Target, a bacterial UPF0033 domain-containing protein: MDIRAHVCPMTWVRVKLALERVDSGALLEVLLRGDEPLRNIPRSAAGEGHELVSSGPGHADGEHRLVLRKKR

Starting design, a 90-residue minibinder: SRLQRKINKIMAKILDKIKEAGEGAEEVADKLEEEGKKEVKKVAKPEPGMSPEEVEEMVENFLDLLPDLLEHAKKNPEKAEDFKKIFEAN

Predicted complex (target, then binder):
Amino acid sequence: MDIRAHVCPMTWVRVKLALERVDSGALLEVLLRGDEPLRNIPRSAAGEGHELVSSGPGHADGEHRLVLRKKR
Amino acid sequence: SRLQRKINKIMAKILDKIKEAGEGAEEVADKLEEEGKKEVKKVAKPEPGMSPEEVEEMVENFLDLLPDLLEHAKKNPEKAEDFKKIFEAN
């Protein structure tokens, strides 16, 4: 999912809503931009019990790609 | 920004009303969606140091999110509190 155009708190709300709609153990790819969502999204997901499977650079400077796994 | 905080408060109020409606949430969701859109458009004014494009972006983010969030929350009104707390914290 692509949240590069969104700002706080809409970024985490969008990710959380997507996680509510998938099965336990499913993977969710998140494309984001900026330092705030890069720190907030993994922290918020972990706080709800989800796993950060991978984190890396996106295609452009300041962009990032995350993979989350929905909790059991 | 003050506009983002106003938008967050409007969303939190809508989610609180969904939670309060409980089993009646599906019956009130469309009304609450329409009321929320009207409220945000009413407060969507440029602040000092804010461009008109910035205001439009914030309003569009809300208008895109609101129907998706209410579709989920009306079917799961107990989960509305979790989303409400996110908006209240920001």

The site was mostly helical. Target Pro9, Met10, Trp12, Val13 and Leu17 formed a nonpolar patch, bordered by target His6, Arg14, Lys16, Glu20 and Arg21. The binder met it mainly with helices 3 and 4. Below, residues belong to the binder unless marked as the target's.

All structures and outcomes were computed, not measured, with each variant's effect inferred from a prediction of its interface.

## Variant 1: positions 61 and 86

Histidine in place of Asn61, with methionine in place of Ile86, was expected to hurt. Asn61 had hydrogen-bonded to target His6, whereas histidine rested against target Ala5. Met86 kept isoleucine's contacts with target Trp12, Val13 and Lys16. The lost bond may have mattered, but neither mutation was tested alone.

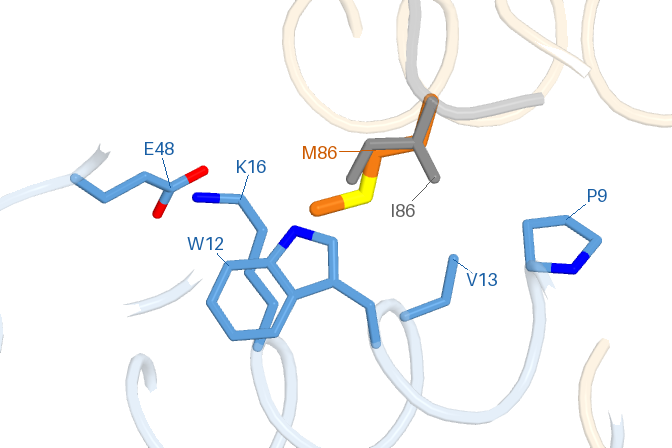
Methionine (new, orange) in place of Ile86 (old, gray), with target Trp12, Val13 and Lys16 in blue. Only one of the repeated predictions is pictured each time, with dashes for its possible hydrogen bonds; the text follows the consensus of the predictions, so the two can differ.

## Variant 2: positions 4 and 7

Alanine in place of Gln4 and leucine in place of Ile7 were expected to make little difference. The old helix 1 residues only grazed the target around its Met10, and the new ones made no lasting contact, so there was probably little to lose. The parent stayed.

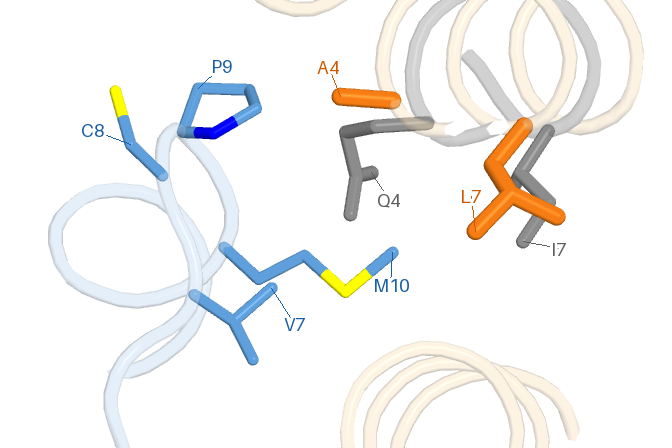
Alanine in place of Gln4 and leucine in place of Ile7, near target Val7 to Met10.

## Variant 3: positions 65 and 72

Putting tryptophan in place of Leu65 and leucine in place of His72 was expected to hurt. Tryptophan covered target Met10, Val13 and Arg14, as leucine had. His72 had lain against target Leu17 and Glu20, but Leu72 only brushed the former. Extra bulk at 65, or the loss of a polar neighbor for the glutamate, could have been responsible.

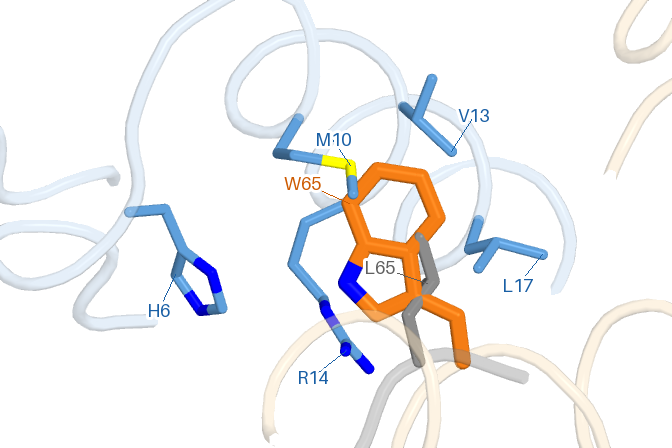
Tryptophan in place of Leu65, with target Met10, Val13 and Arg14.

## Variant 4: positions 8 and 83

Methionine in place of Asn8, plus arginine in place of Phe83, was expected to hurt badly. Asn8 had touched target Pro9, and Phe83 target Val13, Lys16 and Leu17. The new complex could not be modelled reliably, leaving its contacts unknown. A positive charge would plausibly fit poorly between nonpolar residues and a lysine.

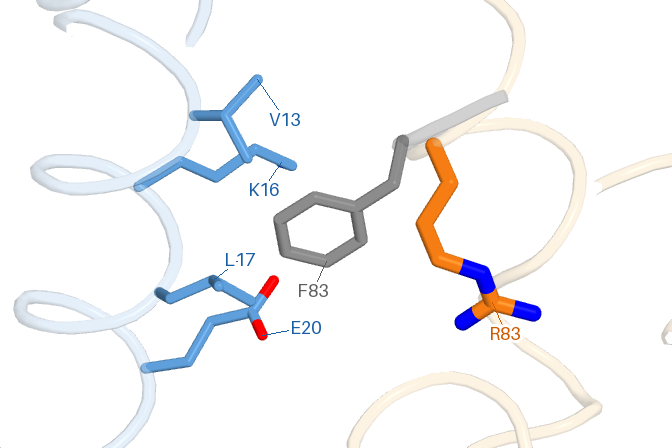
Arginine in place of Phe83, with target Val13, Lys16 and Leu17.

## Variant 5: positions 62 and 72

Tyrosine in place of both Phe62 and His72 was expected to help, and this variant became the parent. Tyr62 stayed against target Met10. Tyr72 kept the contacts with target Leu17 and Glu20 and added a hydrogen bond to the glutamate. A ring tipped with a hydroxyl suits such a boundary between nonpolar and charged surface, though either mutation could have contributed.

Elsewhere, Gln4 gained a hydrogen bond to the backbone of target Cys8, and Asn61 reached target Met10 and Arg14. The salt bridge from Asp68 moved from target Arg14 to target Arg21.

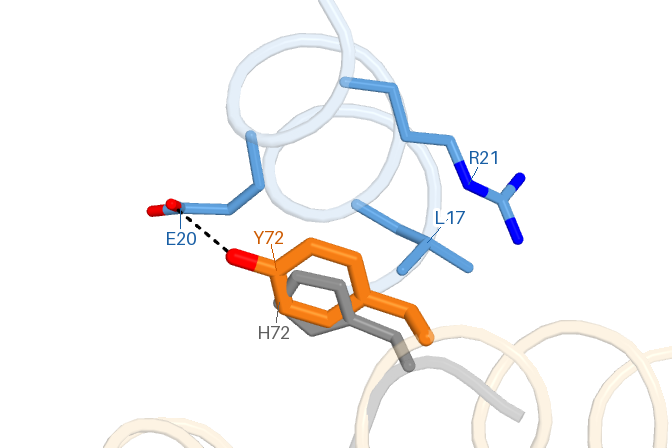
Tyrosine in place of His72, with target Leu17, Glu20 and Arg21.

## Variant 6: positions 72 and 83

With histidine back in place of Tyr72 and tyrosine in place of Phe83, no real change was expected. Both retained their position's packing, and both hydrogen-bonded to target Glu20. Lys79 lost its salt bridge to that glutamate, perhaps offsetting the new bond from Tyr83. The parent was kept.

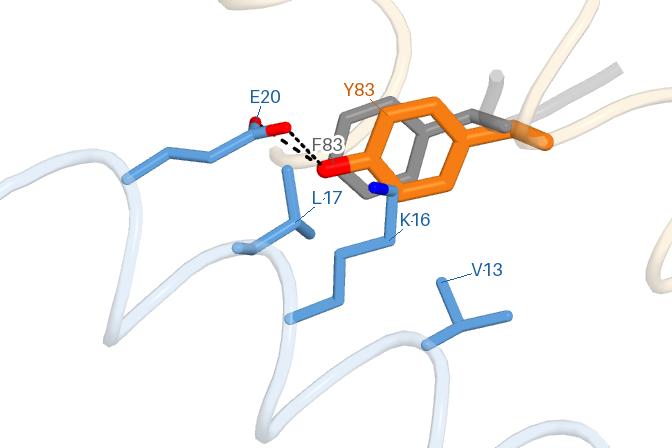
Tyrosine in place of Phe83, with target Val13, Lys16, Leu17 and Glu20.

## Variant 7: positions 69 and 83

Valine in place of Leu69 and aspartate in place of Phe83 were expected to hurt severely. Position 69 only skimmed target Leu17 before and after. Asp83 gave up the ring's packing against target Val13, Lys16 and Leu17. A short acid probably left this patch uncovered while bringing negative charge toward target Glu20.

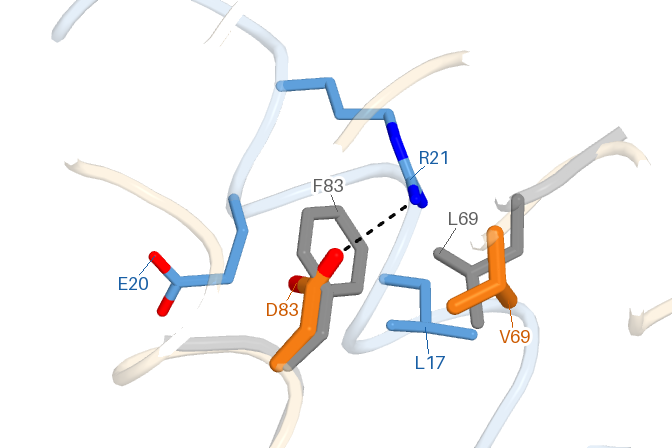
Aspartate in place of Phe83 and valine in place of Leu69, with the old binder overlaid on the new pose beside target Leu17, Glu20 and Arg21.

## Variant 8: positions 68 and 83

The pairing of threonine in place of Asp68 with leucine in place of Phe83 was expected to hurt greatly. Threonine lost aspartate's salt bridge and backbone hydrogen bond with target Arg21. Leucine still met target Lys16 and Leu17 but missed target Val13, and Tyr72 lost its bond to target Glu20. Both polar and nonpolar losses may have counted.

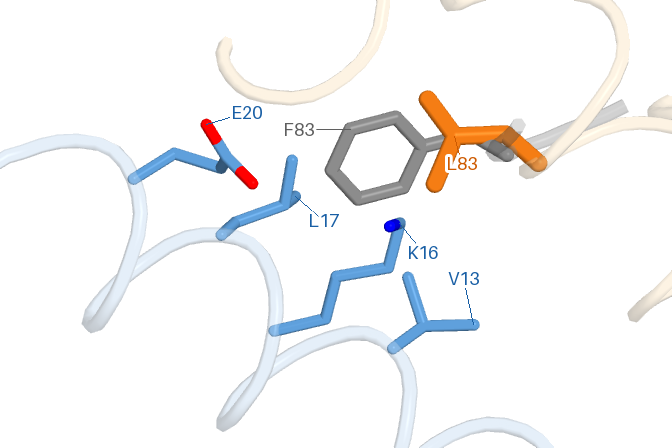
Leucine in place of Phe83, with target Val13, Lys16 and Leu17.

## Variant 9: positions 62 and 86

Isoleucine in place of Tyr62, alongside tyrosine in place of Ile86, was expected to hurt badly. Ile62 still touched target Met10. Tyr86 kept target Trp12 and Val13, traded target Lys16 for Pro9, and hydrogen-bonded to target Asn40, while Asn90 left target Pro9. These contacts did not explain so large a setback.

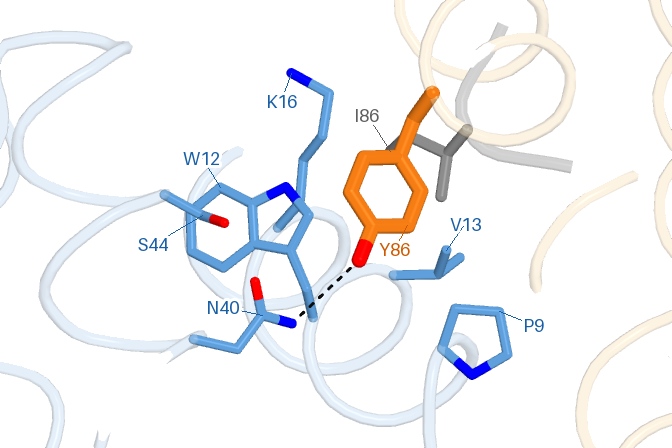
Tyrosine in place of Ile86, with target Pro9, Trp12, Val13 and Asn40.

## Variant 10: positions 86 and 87

Threonine in place of Ile86 and leucine in place of Phe87 were together expected to hurt a great deal. Ile86 had covered target Trp12, Val13 and Lys16, and Phe87 target Pro9 and Val13. Both smaller replacements made only glancing contact, suggesting that this end of helix 4 needed nonpolar bulk to reach the target.

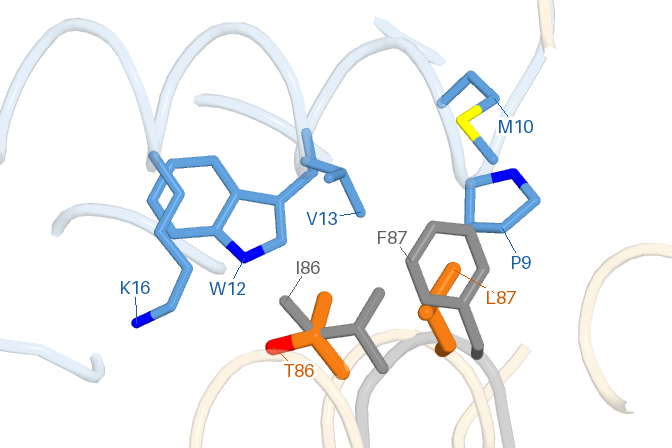
Threonine in place of Ile86 and leucine in place of Phe87, with target Pro9, Trp12 and Val13.

## Variant 11: positions 82 and 83

Glutamate in place of Asp82, with tyrosine in place of Phe83, was expected to help, and both were carried forward in the new parent. The longer Glu82 kept the salt bridge to target Lys16 and also packed against it, despite lying near the like charges of target Glu20 and Glu48. Tyr83 preserved the ring's contacts and hydrogen-bonded to target Glu20.

Unlike in variant 6, which also had Tyr83, Lys79 kept its salt bridge. The gain may have come from Glu82 or from how these neighbors worked together.

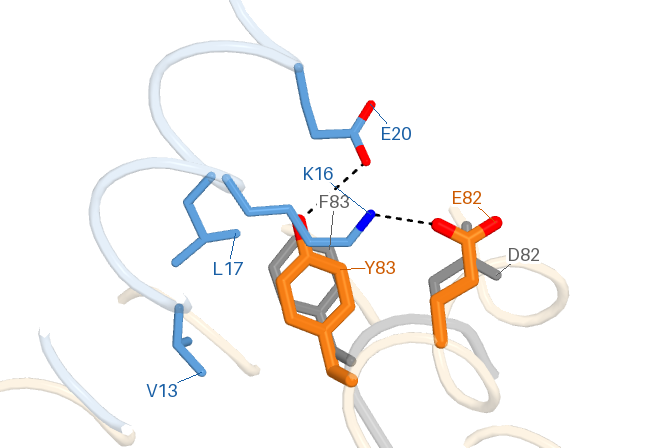
Tyrosine in place of Phe83 and glutamate in place of Asp82, with target Lys16 and Glu20.

## Variant 12: positions 56 and 69

Arginine in place of Glu56 and isoleucine in place of Leu69 were expected neither to help nor to hurt, and were not kept. Position 56 had no stable target contact either way. Position 69 shifted from target Leu17 to Val13, apparently an even nonpolar trade, although Asn61 also let go of target His6.

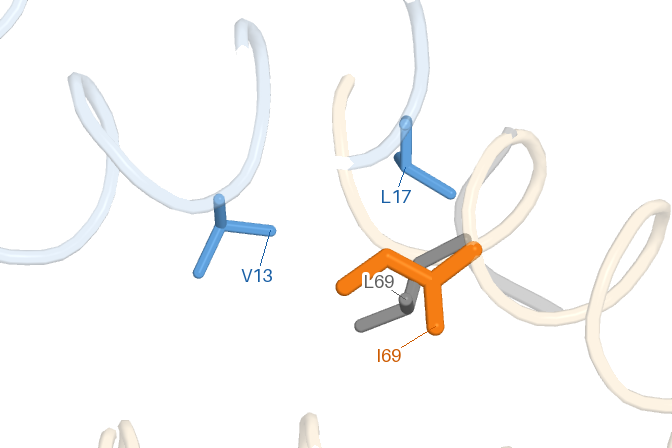
Isoleucine in place of Leu69, with target Val13 and Leu17.

## Variant 13: positions 59 and 75

Introducing alanine in place of Val59 and aspartate in place of Lys75 was expected to hurt. Neither position held a steady target contact before or after. Phe87 gained contact with target Met10 as Asn61 lost it, but the cause remained unclear.

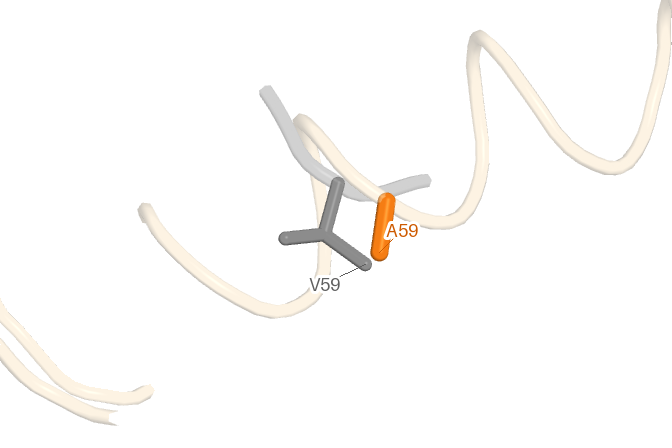
Alanine in place of Val59, with no target residue near enough to draw.

## Variant 14: positions 69 and 90

Phenylalanine in place of Leu69, combined with valine in place of Asn90, was expected to hurt sharply. Val90, at the chain's end, stayed on target Pro9. Phe69 moved from target Leu17 to Val13, and Glu82 stopped packing against target Lys16. Isoleucine had made the same move in a neutral variant, so the ring's bulk or the valine seemed likelier causes.

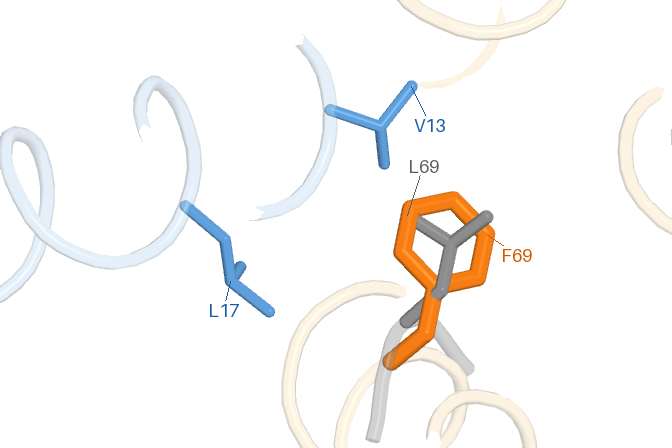
Phenylalanine in place of Leu69, with target Val13 and Leu17.

## Variant 15: positions 61 and 68

Tryptophan in place of Asn61 and threonine in place of Asp68 were expected to hurt severely. Tryptophan still lay against target His6 and Met10 but lacked asparagine's hydrogen bonds with target His6 and Arg14. Thr68 again lost the links to target Arg21. Packing alone seemed a poor substitute for these polar contacts.

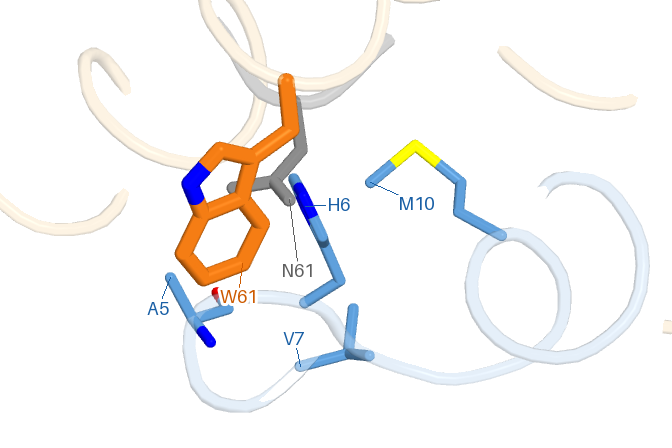
Tryptophan in place of Asn61, with target His6 and Met10.

## Variant 16: positions 37 and 56

Arginine in place of both Lys37 and Glu56 was expected to have little effect. Neither position, in helices 2 and 3 respectively, engaged the target before or after, which probably explained why even a charge reversal was tolerated. The parent remained.

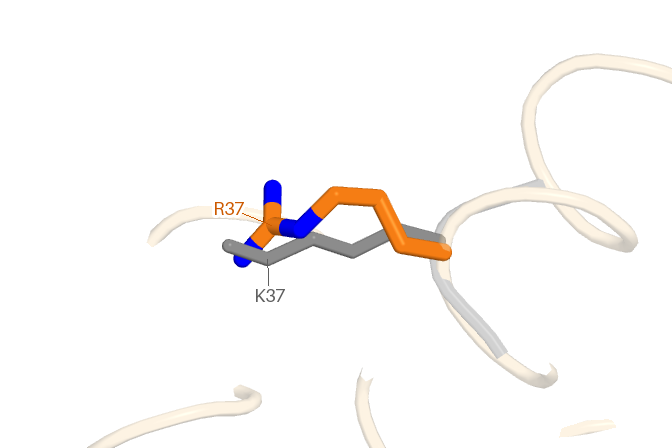
Arginine in place of Lys37, with no target residue close enough to show.

## Variant 17: positions 62 and 65

Tryptophan in place of Tyr62, paired with glycine in place of Leu65, was expected to hurt. Trp62 only grazed target Met10, where tyrosine had packed. Gly65 lost leucine's hold on target Met10, Val13 and Arg14. Having no side chain, glycine probably left a gap and may also have loosened helix 3.

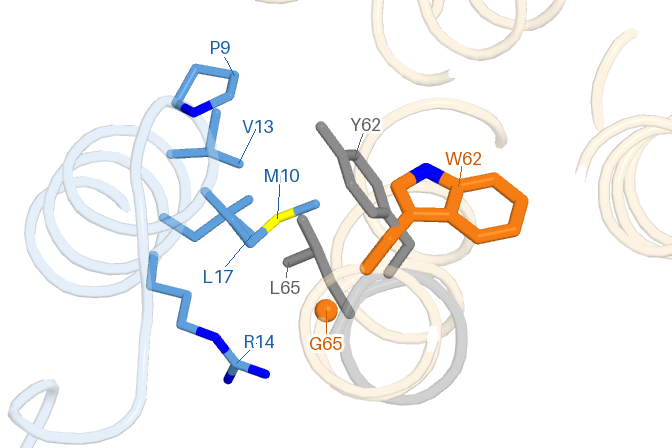
Glycine in place of Leu65 and tryptophan in place of Tyr62, with target Met10, Val13 and Arg14.

## Variant 18: positions 65 and 79

From phenylalanine in place of Leu65 and arginine in place of Lys79, little net change was expected. Phe65 kept leucine's contacts and reached target Leu17, which Leu69 gave up. Arg79 preserved the salt bridge to target Glu20 but sat near the positive target Lys16. Gains and losses may have cancelled, and the parent was retained.

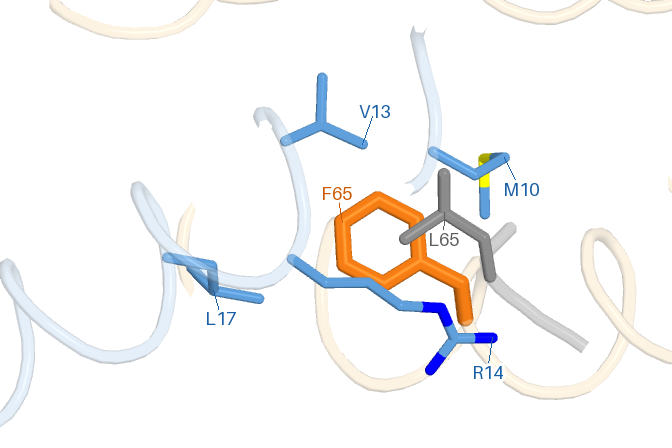
Phenylalanine in place of Leu65, with target Met10, Val13, Arg14 and Leu17.

## The resulting design

The best design was variant 11: SRLQRKINKIMAKILDKIKEAGEGAEEVADKLEEEGKKEVKKVAKPEPGMSPEEVEEMVENYLDLLPDLLEYAKKNPEKAEEYKKIFEAN

It carried tyrosine in place of Phe62, His72 and Phe83, and glutamate in place of Asp82. Its interface was modelled with confidence and predicted to be far better than the starting one.

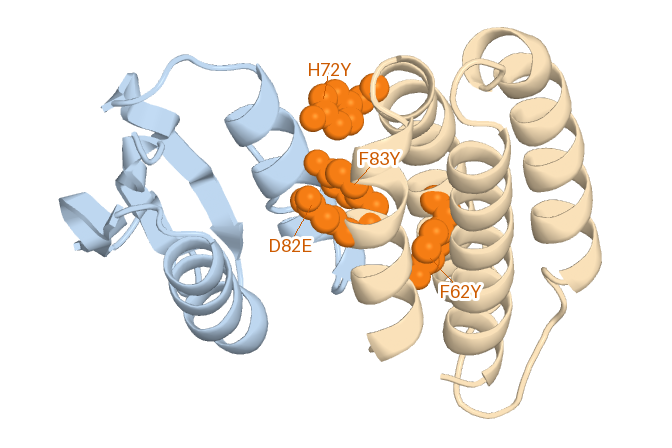
The final complex, with the target pale blue, the binder pale orange and the mutated side chains as orange spheres.

## What the target wanted

The predictions favored thorough cover of the nonpolar patch from target Pro9 to Leu17. That meant leucine or phenylalanine at binder position 65, leucine or isoleucine at 69, isoleucine at 86, and single aromatic rings at 62, 83 and 87. At the rim, they favored polar partners: Asn61 for target His6 and Arg14, Asp68 for target Arg21, Glu82 for target Lys16, and Tyr72, Tyr83 and a positive residue at 79 around target Glu20.

Because mutations came in pairs, advice on any single position was tentative. The predictions disfavored variants with a charged or smaller residue at 83, shortened side chains at 65, 86 or 87, no acid at 68, or oversized rings at 61, 65, 69 or 86.